# Reshaping an antibody against AlpA

A helical tyrosine stands out in the site studied here, offering both a broad ring and a hydroxyl. It belongs to the target, the putative DNA-binding transcriptional regulator AlpA from Actinomycetes. The binder is an antibody Fv.

Target: MAAATKSRPRPGYANTDQAAAYLGVAKQTLANWRSTGRGPKFSRRGRVVRYRWADLDAWMAGEQR

Starting binder: VH: QVQLQQSGAEVKKPGSSVKVSCKASGGDFIFWIISWVRQAPGQGLEWMGGIDLFYDITNYAQKFQGRVTITADESTSTAYMELSSLRSEDTAVYYCAQLNRLHWALDYWGKGTLVTVSS VL: SYVLTQPPSASGTPGQRVAISCSGSNSNLGKYNIHWYQQLPGAAPKLLIYSNNKRRSGVPDRFSGSNSGTSASLAISRLQSEDEADYYCAASKYGSIDWVFGGGTKVTVL

A model of the two together, with the target as the first chain:
Amino acid sequence: MAAATKSRPRPGYANTDQAAAYLGVAKQTLANWRSTGRGPKFSRRGRVVRYRWADLDAWMAGEQR
Amino acid sequence: QVQLQQSGAEVKKPGSSVKVSCKASGGDFIFWIISWVRQAPGQGLEWMGGIDLFYDITNYAQKFQGRVTITADESTSTAYMELSSLRSEDTAVYYCAQLNRLHWALDYWGKGTLVTVSS
Amino acid sequence: SYVLTQPPSASGTPGQRVAISCSGSNSNLGKYNIHWYQQLPGAAPKLLIYSNNKRRSGVPDRFSGSNSGTSASLAISRLQSEDEADYYCAASKYGSIDWVFGGGTKVTVL
């Protein structure tokens, strides 16, 4: 197996549509995770939800363990 | 629905090149990771390389380094694998597959493209 | 480069349990996630098990996987005639797009 080179965490934010597409899940799945205390870290200001790209990657890394 | 539509079978002469396409649908292509895996007749699966569009990473198996080029065209949602300096041993079915980021597994597969290398 | 080794064949009669091993070229298999694929004749591979022991949606619970850290295994309980296929283990690490496949195991249902 060739040596793996990991990229640096990408700065910035995803909205719910982008996060769902990135993870390959439905938006409803992310919403359910938010409401049940599961899934990636997010921030909320009013109705606006955003995810750091780095937090999406970190959450997925933790799920692999 | 995630789907990968591959180009049709090809017959090639030794020494030439082949470029196989893999058109993606049912998702947002910019976030995809596409791998290429081949299978010679009666043989096993062999990973050739892959491309992560979001992080702009391309990597190849050592065996194919220097002969394989993997690219993508975001405007057509299509990934490509080009293999040069073809030999009879390159006769195989060439698959594209999408690496699911959530599971980190090759989950969705194209139907394969038969490339036959003969004189 | 890392190599995965599988037995070339395995067989059983309907109702039996068949297990397929997958071993790495060194004892560090526990550093990898092991996935299992079924390939029916003329078809593309189909993901059965991902991340060592997790079943893909729609895969019957008679398929199970494990990774002990030195060897991985796919078990098929209550073997059925439609399980006759080639089975491949594959290794990945999270965050790496690199992959390795085992040589495959042909399962015959007698």
């Amino acid at each position: 197996m060739a040596a793996a080179t990991k990229s640096r965490p990408r700065p910035g934010y995803a909205n719910t549509d982008q996060a769902a597409a990135y993870l390959g899940v439905a938006k409803q799945t992310l919403a359910n995770w938010r409401s049940t205390g599961r899934g990636p870290k997010f921030s909320r200001r009013g109705r606006v939800v955003r995810y750091r790209w780095a937090d999406l990657d970190a959450w997925m890394a933790g799920e692999q363990r | 629905q995630v789907q990968l539509q591959q180009s049709g079978a090809e017959v090639k002469k030794p020494g030439s090149s082949v470029k196989v396409s893999c058109k993606a649908s049912g998702g947002d292509f910019i976030f995809w990771i596409i791998s290429w895996v081949r299978q010679a007749p009666g043989q096993g699966l062999e990973w050739m390389g892959g491309i992560d569009l979001f992080y702009d990473i391309t990597n190849y198996a050592q065996k194919f380094q220097g002969r394989v080029t993997i690219t993508a065209d975001e405007s057509t949602s299509t990934a490509y694998m080009e293999l040069s300096s073809l030999r009879s041993e390159d006769t195989a079915v060439y698959y594209c597959a999408q690496l699911n980021r959530l599971h980190w597994a090759l989950d969705y597969w194209g139907k394969g493209t038969l490339v036959t290398v003969s004189s | 480069s890392y190599v995965l080794t599988q037995p070339p064949s395995a067989s059983g009669t309907p109702g039996q349990r068949v297990a397929i091993s997958c071993s790495g070229s060194n004892s560090n298999l526990g550093k990898y996630n092991i996935h299992w694929y079924q390939q029916l004749p003329g078809a593309a591979p189909k993901l059965l098990i991902y991340s060592n022991n997790k079943r893909r949606s729609g895969v019957p619970d008679r398929f199970s996987g494990s990774n002990s850290g030195t060897s991985a295994s796919l078990a098929i309980s209550r073997l059925q005639s439609e399980d006759e296929a080639d089975y491949y283990c594959a290794a990945s690490k999270y965050g790496s797009i690199d992959w390795v496949f085992g040589g495959g195991t042909k399962v015959t249902v007698l």

Numbering runs sequentially along each chain. Binder residues are marked heavy or light, and each design is compared with the template, the best design so far. All structures and outcomes are computed, with each effect judged by comparing modelled interfaces, and nothing is measured.

Initially, the target's Tyr22 meets heavy Phe31, Phe54 and Arg101, while heavy Leu102 and light Tyr94 lie against its last helix.

## Design 1: heavy p.Leu102Met, light p.Tyr94Ile and p.Gly95Asp

What does remodelling both CDR3 loops do?

Prediction: The changes are tolerated, with no net effect, and the template stays. Heavy Met102 reaches beyond the target's Trp59 to Leu23, Val25 and Trp33, and light Asp95 forms a salt bridge with Lys6. Hydrogen bonds to Gln64 and the Asp57 backbone disappear, perhaps cancelling those gains.

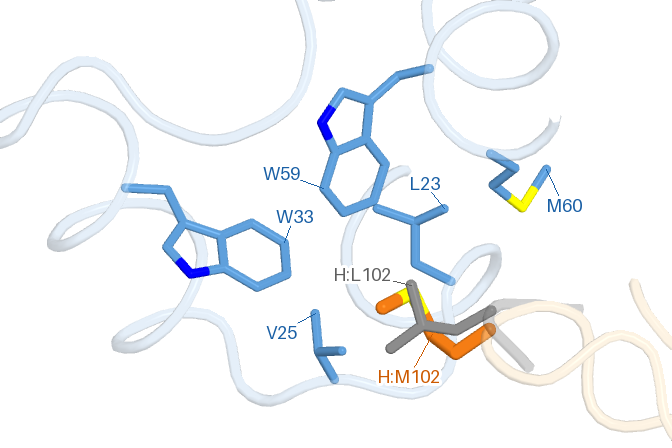
Heavy p.Leu102Met near Leu23, Val25, Trp33 and Trp59, with the old side chain gray, the new orange and target residues blue. Dashes in these pictures mark polar contacts in a single prediction; the text goes by what most predictions agree on, which may be fewer bonds.

## Design 2: heavy p.Asn100His, light p.Asp98Tyr

How do rings fare in place of small polar residues?

Prediction: This pair is advantageous and becomes the template. Heavy Asn100 only grazes the target's Leu23, whereas histidine lies against Gly24 and hydrogen-bonds to its backbone, which glycine leaves accessible. Light Tyr98 settles against the target's Met1 to Ala4. Either change could be responsible.

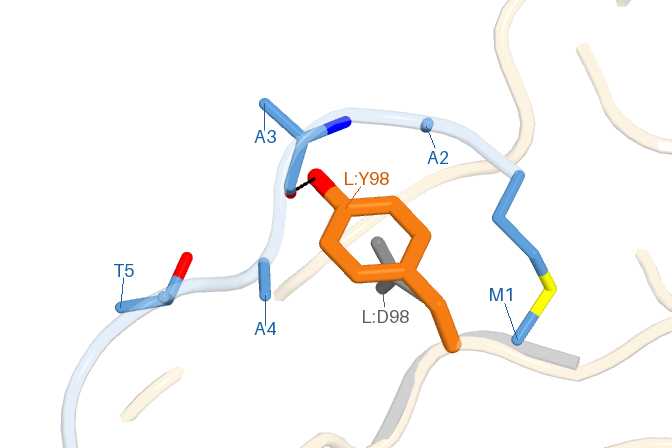
Light p.Asp98Tyr beside target residues Met1 to Thr5.

## Design 3: heavy p.Tyr55Arg and p.Arg101Ile, light p.Ser92Leu

What if CDR-H2 gains a charge while CDR-H3 loses one?

Prediction: The set is severely damaging, and no reliable pose emerges. In the template, heavy Tyr55 hydrogen-bonds to the target's Asp57 beside Arg10, which might repel another arginine. Heavy Arg101, lying on Tyr22 and Met60, is replaced too, so the cause is unresolved.

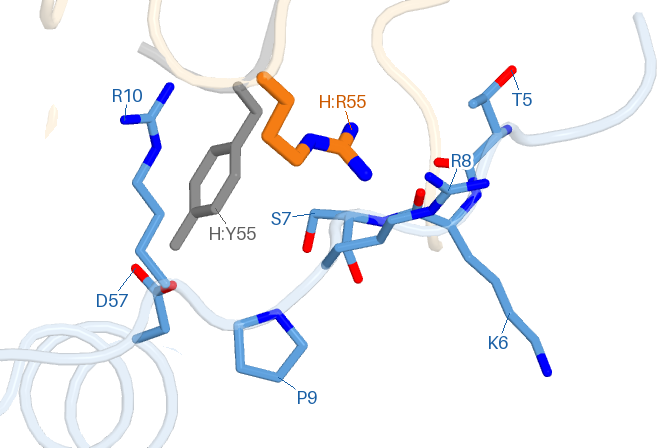
Heavy p.Tyr55Arg laid onto the template's pose, near Ser7, Pro9, Arg10 and Asp57.

## Design 4: heavy p.Phe31Tyr

Does a hydroxyl matter on this CDR-H1 ring?

Prediction: Adding it is advantageous, and the template now carries heavy Tyr31. Both rings rest on the target's Gln18, Ala21, Tyr22 and Trp53, so the contacts alone do not explain the gain. The hydroxyl may suit the polar edge at Gln18.

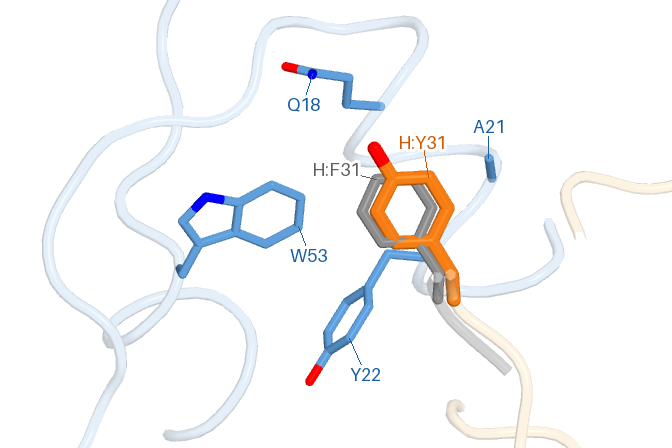
Heavy p.Phe31Tyr among Gln18, Ala21, Tyr22 and Trp53.

## Design 5: heavy p.Ile57Thr, light p.Asn33Ser

What happens with smaller, hydroxyl-bearing side chains?

Prediction: Both together are tolerated, and the template is unchanged. Heavy position 57 only brushes the target's N-terminal stretch with either residue, and light Ser33 keeps the hydrogen bond that asparagine makes to Gln64.

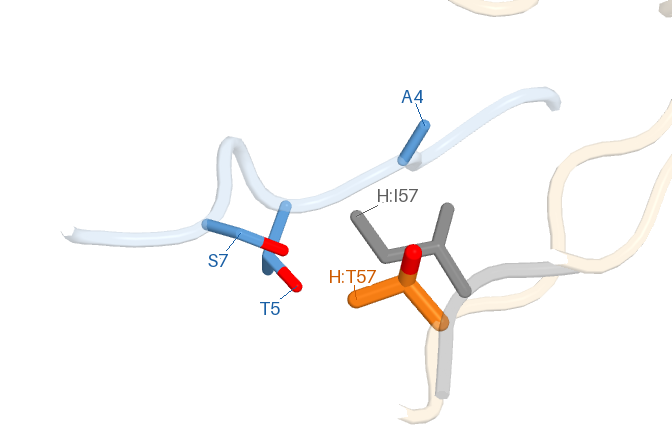
Heavy p.Ile57Thr near Ala4, Thr5 and Ser7.

## Design 6: heavy p.Arg101Lys and p.Leu102Met

Are these conservative CDR-H3 swaps equivalent to the originals?

Prediction: They prove damaging and are dropped. Heavy Lys101 still touches the target's Tyr22 and Met60, and Met102 again extends its hydrophobic reach, but heavy Tyr31 leaves Gln18. Since Met102 also appears in the neutral design 1, suspicion leans toward lysine, which lacks arginine's flat guanidinium group.

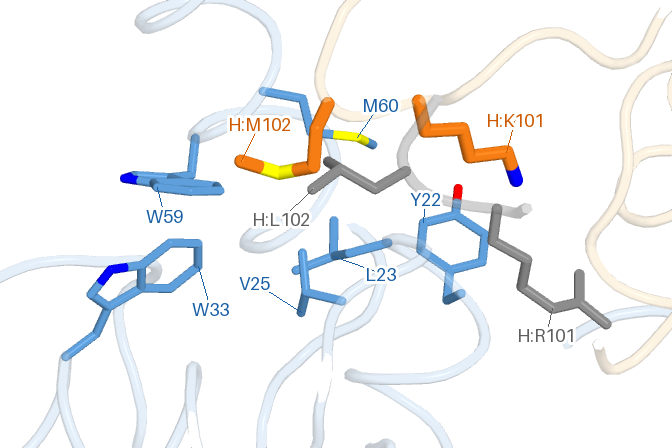
Heavy p.Arg101Lys and p.Leu102Met near Tyr22, Leu23, Val25, Trp33, Trp59 and Met60.

## Design 7: heavy p.Tyr31Gln and p.His100Asn

How do amides compare with rings here?

Prediction: Severe damage follows, with no dependable pose. The changes remove the ring lying on the target's Tyr22 and Trp53 and the one bonded to Gly24. The starting binder docks with heavy Asn100, so Gln31 is the likelier cause.

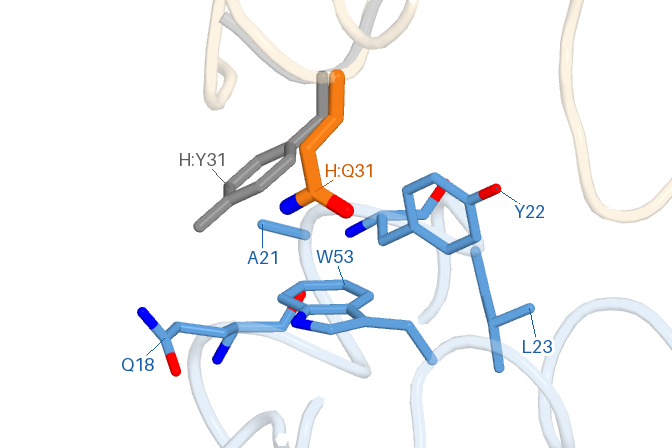
Heavy p.Tyr31Gln laid onto the template's pose, near Gln18, Ala21, Tyr22 and Trp53.

## Design 8: heavy p.Asp28Tyr and p.Phe54Tyr, light p.Gly95Lys

What comes of enlarging residues in three loops?

Prediction: The combination is damaging and is set aside. Heavy Tyr28 gains packing on the target's Ala21, heavy Tyr54 keeps phenylalanine's partners Arg10, Tyr22 and Trp53, and light Lys95 finds no lasting contact. However, the pose shifts and light Ser51 loses its hydrogen bond to Gln64, suggesting that the added bulk fits awkwardly.

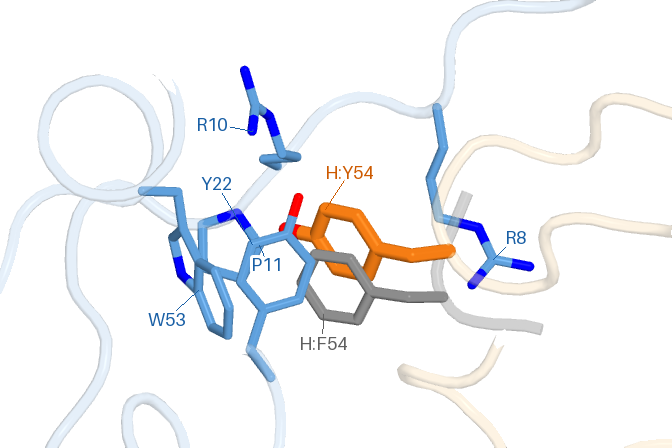
Heavy p.Phe54Tyr beside Arg10, Tyr22 and Trp53.

## Design 9: heavy p.Tyr31Leu, p.Phe54Pro and p.Tyr55Phe

What if this aromatic cluster is made wholly nonpolar?

Prediction: The result is severely damaging, and the binder cannot be placed reliably. Heavy positions 31 and 54 lose the rings that meet the target's Tyr22 and Trp53, proline may distort CDR-H2, and Phe55 has no hydroxyl for Asp57. These effects cannot be separated.

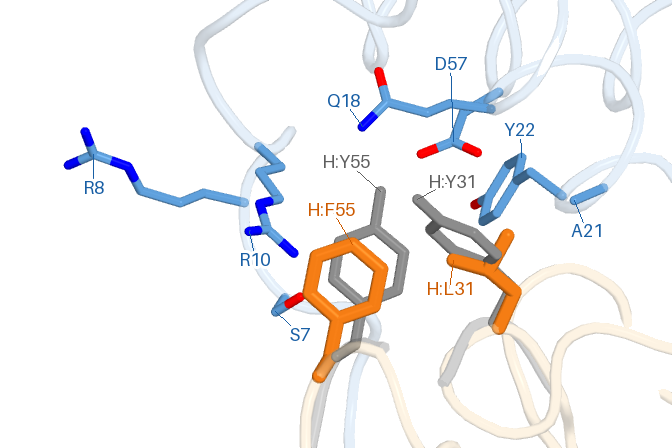
Heavy p.Tyr31Leu and p.Tyr55Phe laid onto the template's pose, near Arg10, Gln18, Tyr22 and Asp57.

## Design 10: heavy p.Trp104Gln, light p.Ser92Thr and p.Tyr94Phe

How does shifting polar groups between the CDR3 loops play out?

Prediction: Together the changes are advantageous, and all enter the template. Heavy Gln104 packs against the target's Gln64, which tryptophan hardly reaches. Light Phe94 keeps Ala61 and Gln64 but gives up Met60 and the Asp57 hydrogen bond, while light Thr92 makes no stable contact.

Heavy Leu102 picks up Met60, and heavy Arg101 gains a backbone hydrogen bond to Gln64 as light-chain bonds there are lost or rearranged. CDR-H3 may sit better against this helix, though no single change can be credited.

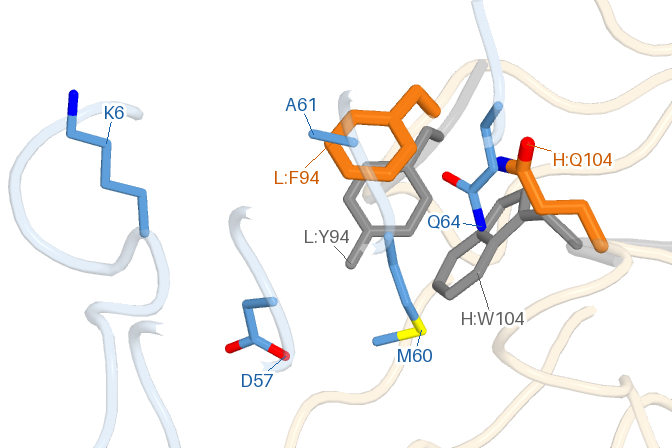
Light p.Tyr94Phe and heavy p.Trp104Gln near Asp57, Met60, Ala61 and Gln64.

## Design 11: heavy p.Asp28Ala and p.Trp32Leu, light p.Asn33Ser

What is the effect of trimming both CDR1 loops?

Prediction: Trimming is tolerated, without gain, so the template stands. Heavy Ala28 loosens from the target's Ala21, light Ser33 lacks asparagine's bond to the Gln64 backbone, and heavy position 32 has no consistent partner either way. These contacts seem peripheral, although a new bond from heavy Arg101 to the Tyr22 backbone may compensate.

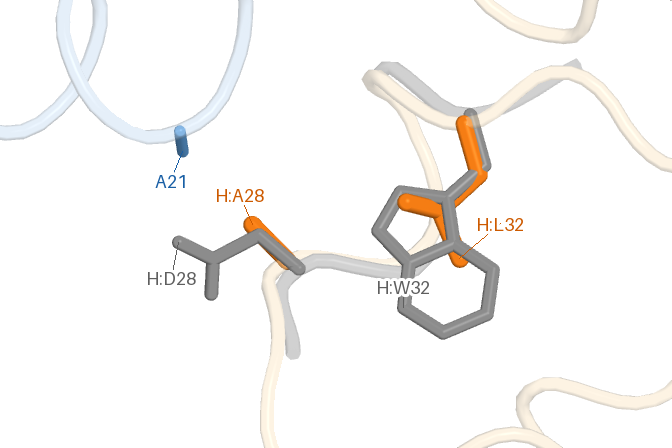
Heavy p.Asp28Ala and p.Trp32Leu, with the target's Ala21.

## Design 12: heavy p.Leu102Trp

How does a large ring fare at this CDR-H3 position?

Prediction: Tryptophan is severely damaging. It keeps the target's Trp59 and reaches Val25 and Trp33, but abandons Met60 and Glu63. The pose shifts, and heavy Arg101 and light Asn33 lose their bonds to Gln64. The rigid indole probably cannot fit without displacing the loop, however hydrophobic its surroundings.

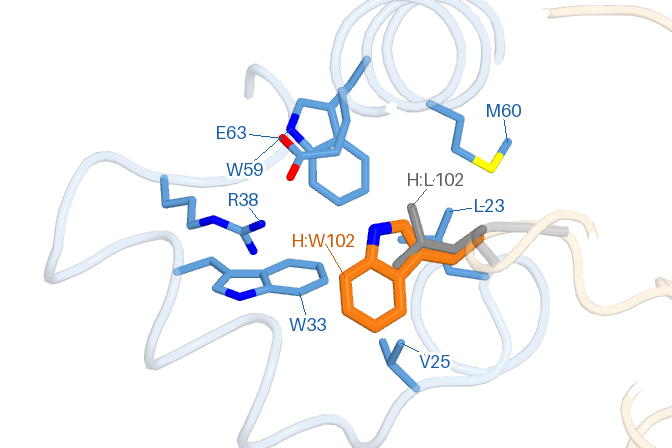
Heavy p.Leu102Trp near Val25, Trp33, Trp59, Met60 and Glu63.

## Design 13: heavy p.Phe54Trp and p.Leu102Trp

Does a second tryptophan alter the picture?

Prediction: This pair is also severely damaging, now without a credible pose. Heavy Trp54 might crowd the target's Arg10, Tyr22 and Trp53, but Trp102 is harmful alone, so little can be concluded about position 54.

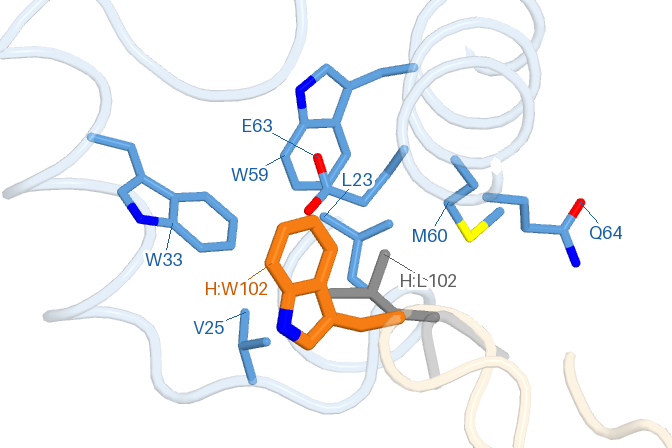
Heavy p.Leu102Trp near Val25, Trp33, Trp59, Met60 and Gln64.

## Design 14: heavy p.His100Leu, light p.Asn33Ile

What happens when polar side chains turn aliphatic?

Prediction: The exchange is severely damaging. Heavy Leu100 still touches the target's Gly24 and light Ile33 touches Gln64, but neither side chain can hydrogen-bond to their backbones. Heavy Tyr55 also moves from Arg10 to Tyr22. Design 11 tolerates losing the light Asn33 bond, which points toward histidine's loss, though isoleucine could itself fit badly.

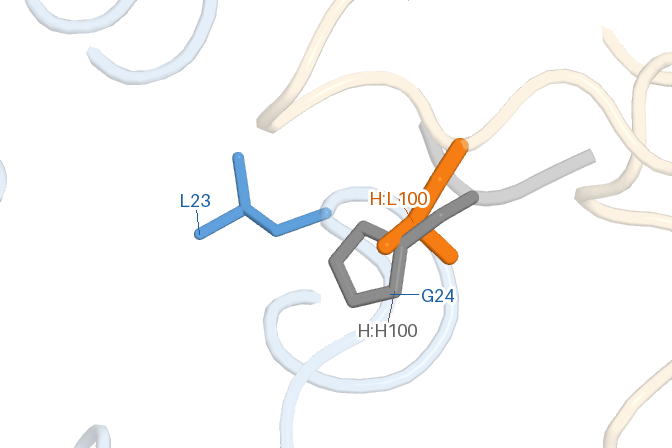
Heavy p.His100Leu beside Leu23 and Gly24.

## Design 15: heavy p.Tyr55Asn and p.Arg101Lys, light p.Phe94Tyr

How does a different set of hydrogen-bonding groups perform?

Prediction: It is severely damaging. Heavy Asn55 bonds to the target's Arg10 instead of Asp57, heavy Lys101 to the Tyr22 backbone instead of Gln64, and light Tyr94 regains the Asp57 backbone. Meanwhile the pose shifts, pulling heavy His100 off Gly24 and Tyr31 off Gln18. The new bonds apparently cannot repay what is displaced.

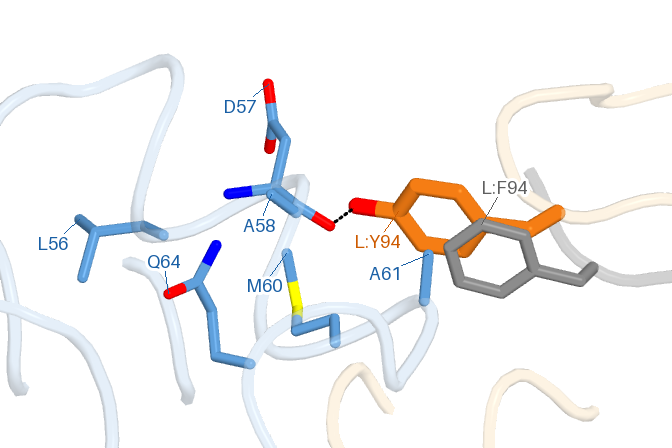
Light p.Phe94Tyr near Asp57, Met60, Ala61 and Gln64.

## Design 16: heavy p.Arg101Ser

Does side-chain length matter in the middle of CDR-H3?

Prediction: This single change is severely damaging and leaves no trustworthy pose. Arginine spans the target's Tyr22 and Met60, and serine is presumably too short to do so. Since the designs with lysine and isoleucine also suffer, arginine's length and flat, charged tip may both count.

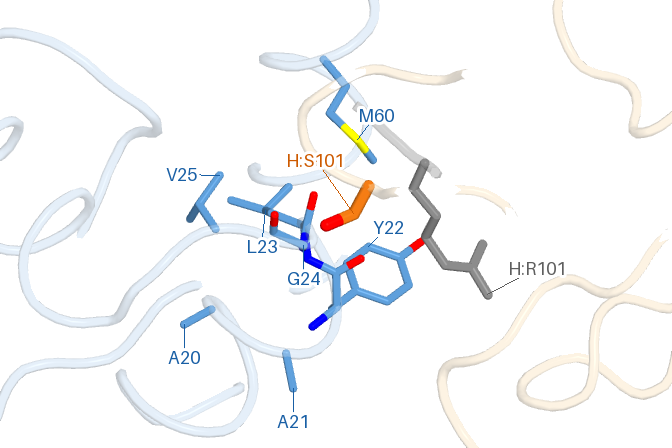
Heavy p.Arg101Ser laid onto the template's pose, near Tyr22, Leu23 and Met60.

## Design 17: light p.Tyr98Asp

What does restoring the original aspartate do?

Prediction: The reversal is tolerated and neutral, so the template keeps tyrosine. Neither residue holds a steady target contact in this setting. That suggests heavy His100 supplies the benefit in design 2, although the template has changed since.

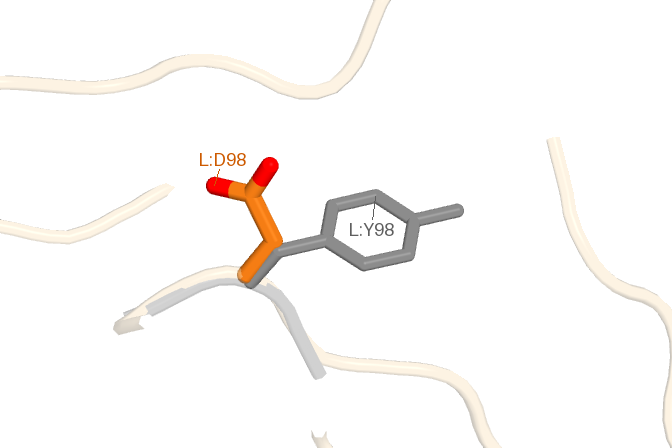
Light p.Tyr98Asp, with no target residue close enough to be drawn.

## The resulting binder

Design 10 is the best overall, with a confidently modelled interface predicted to be far better than the starting one. It carries heavy p.Phe31Tyr, p.Asn100His and p.Trp104Gln, with light p.Ser92Thr, p.Tyr94Phe and p.Asp98Tyr.

Final binder: VH: QVQLQQSGAEVKKPGSSVKVSCKASGGDFIYWIISWVRQAPGQGLEWMGGIDLFYDITNYAQKFQGRVTITADESTSTAYMELSSLRSEDTAVYYCAQLHRLHQALDYWGKGTLVTVSS VL: SYVLTQPPSASGTPGQRVAISCSGSNSNLGKYNIHWYQQLPGAAPKLLIYSNNKRRSGVPDRFSGSNSGTSASLAISRLQSEDEADYYCAATKFGSIYWVFGGGTKVTVL

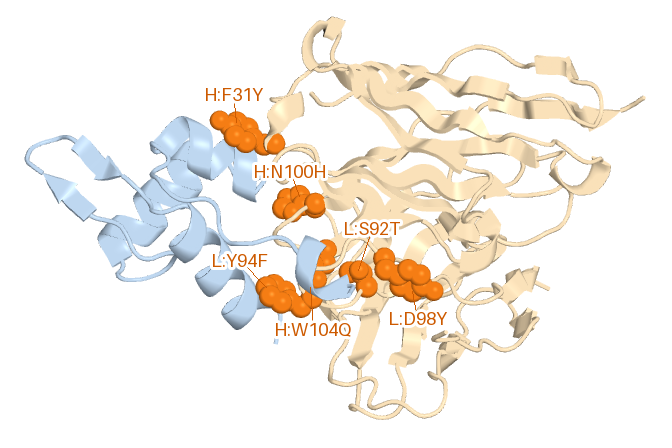
The whole final complex, with the target pale blue, the binder pale orange and side chains that differ from the start as orange spheres.

## What this target wants

The predictions favor aromatic rings around the target's Tyr22 and Trp53: heavy Phe54 and heavy Tyr31, which also hydrogen-bonds to Gln18 in the final model. Beside them, heavy Tyr55 links Arg10 and Asp57.

In CDR-H3, they favor histidine at heavy 100 for the Gly24 backbone, arginine at 101 across Tyr22 and Met60, and a medium-sized hydrophobic residue, leucine, at 102 against Trp59. Heavy Gln104 and light Phe94 suit the Gln64 end, though they are supported only as part of a group. Heavy 28, 32 and 57 and light 98 appear more forgiving.

The clearest changes to avoid are tryptophan at heavy 102 and serine at heavy 101. Designs that strip the aromatic cluster or replace heavy His100 are also predicted to fare badly, and extra contacts are a poor bargain when they come with a displaced pose.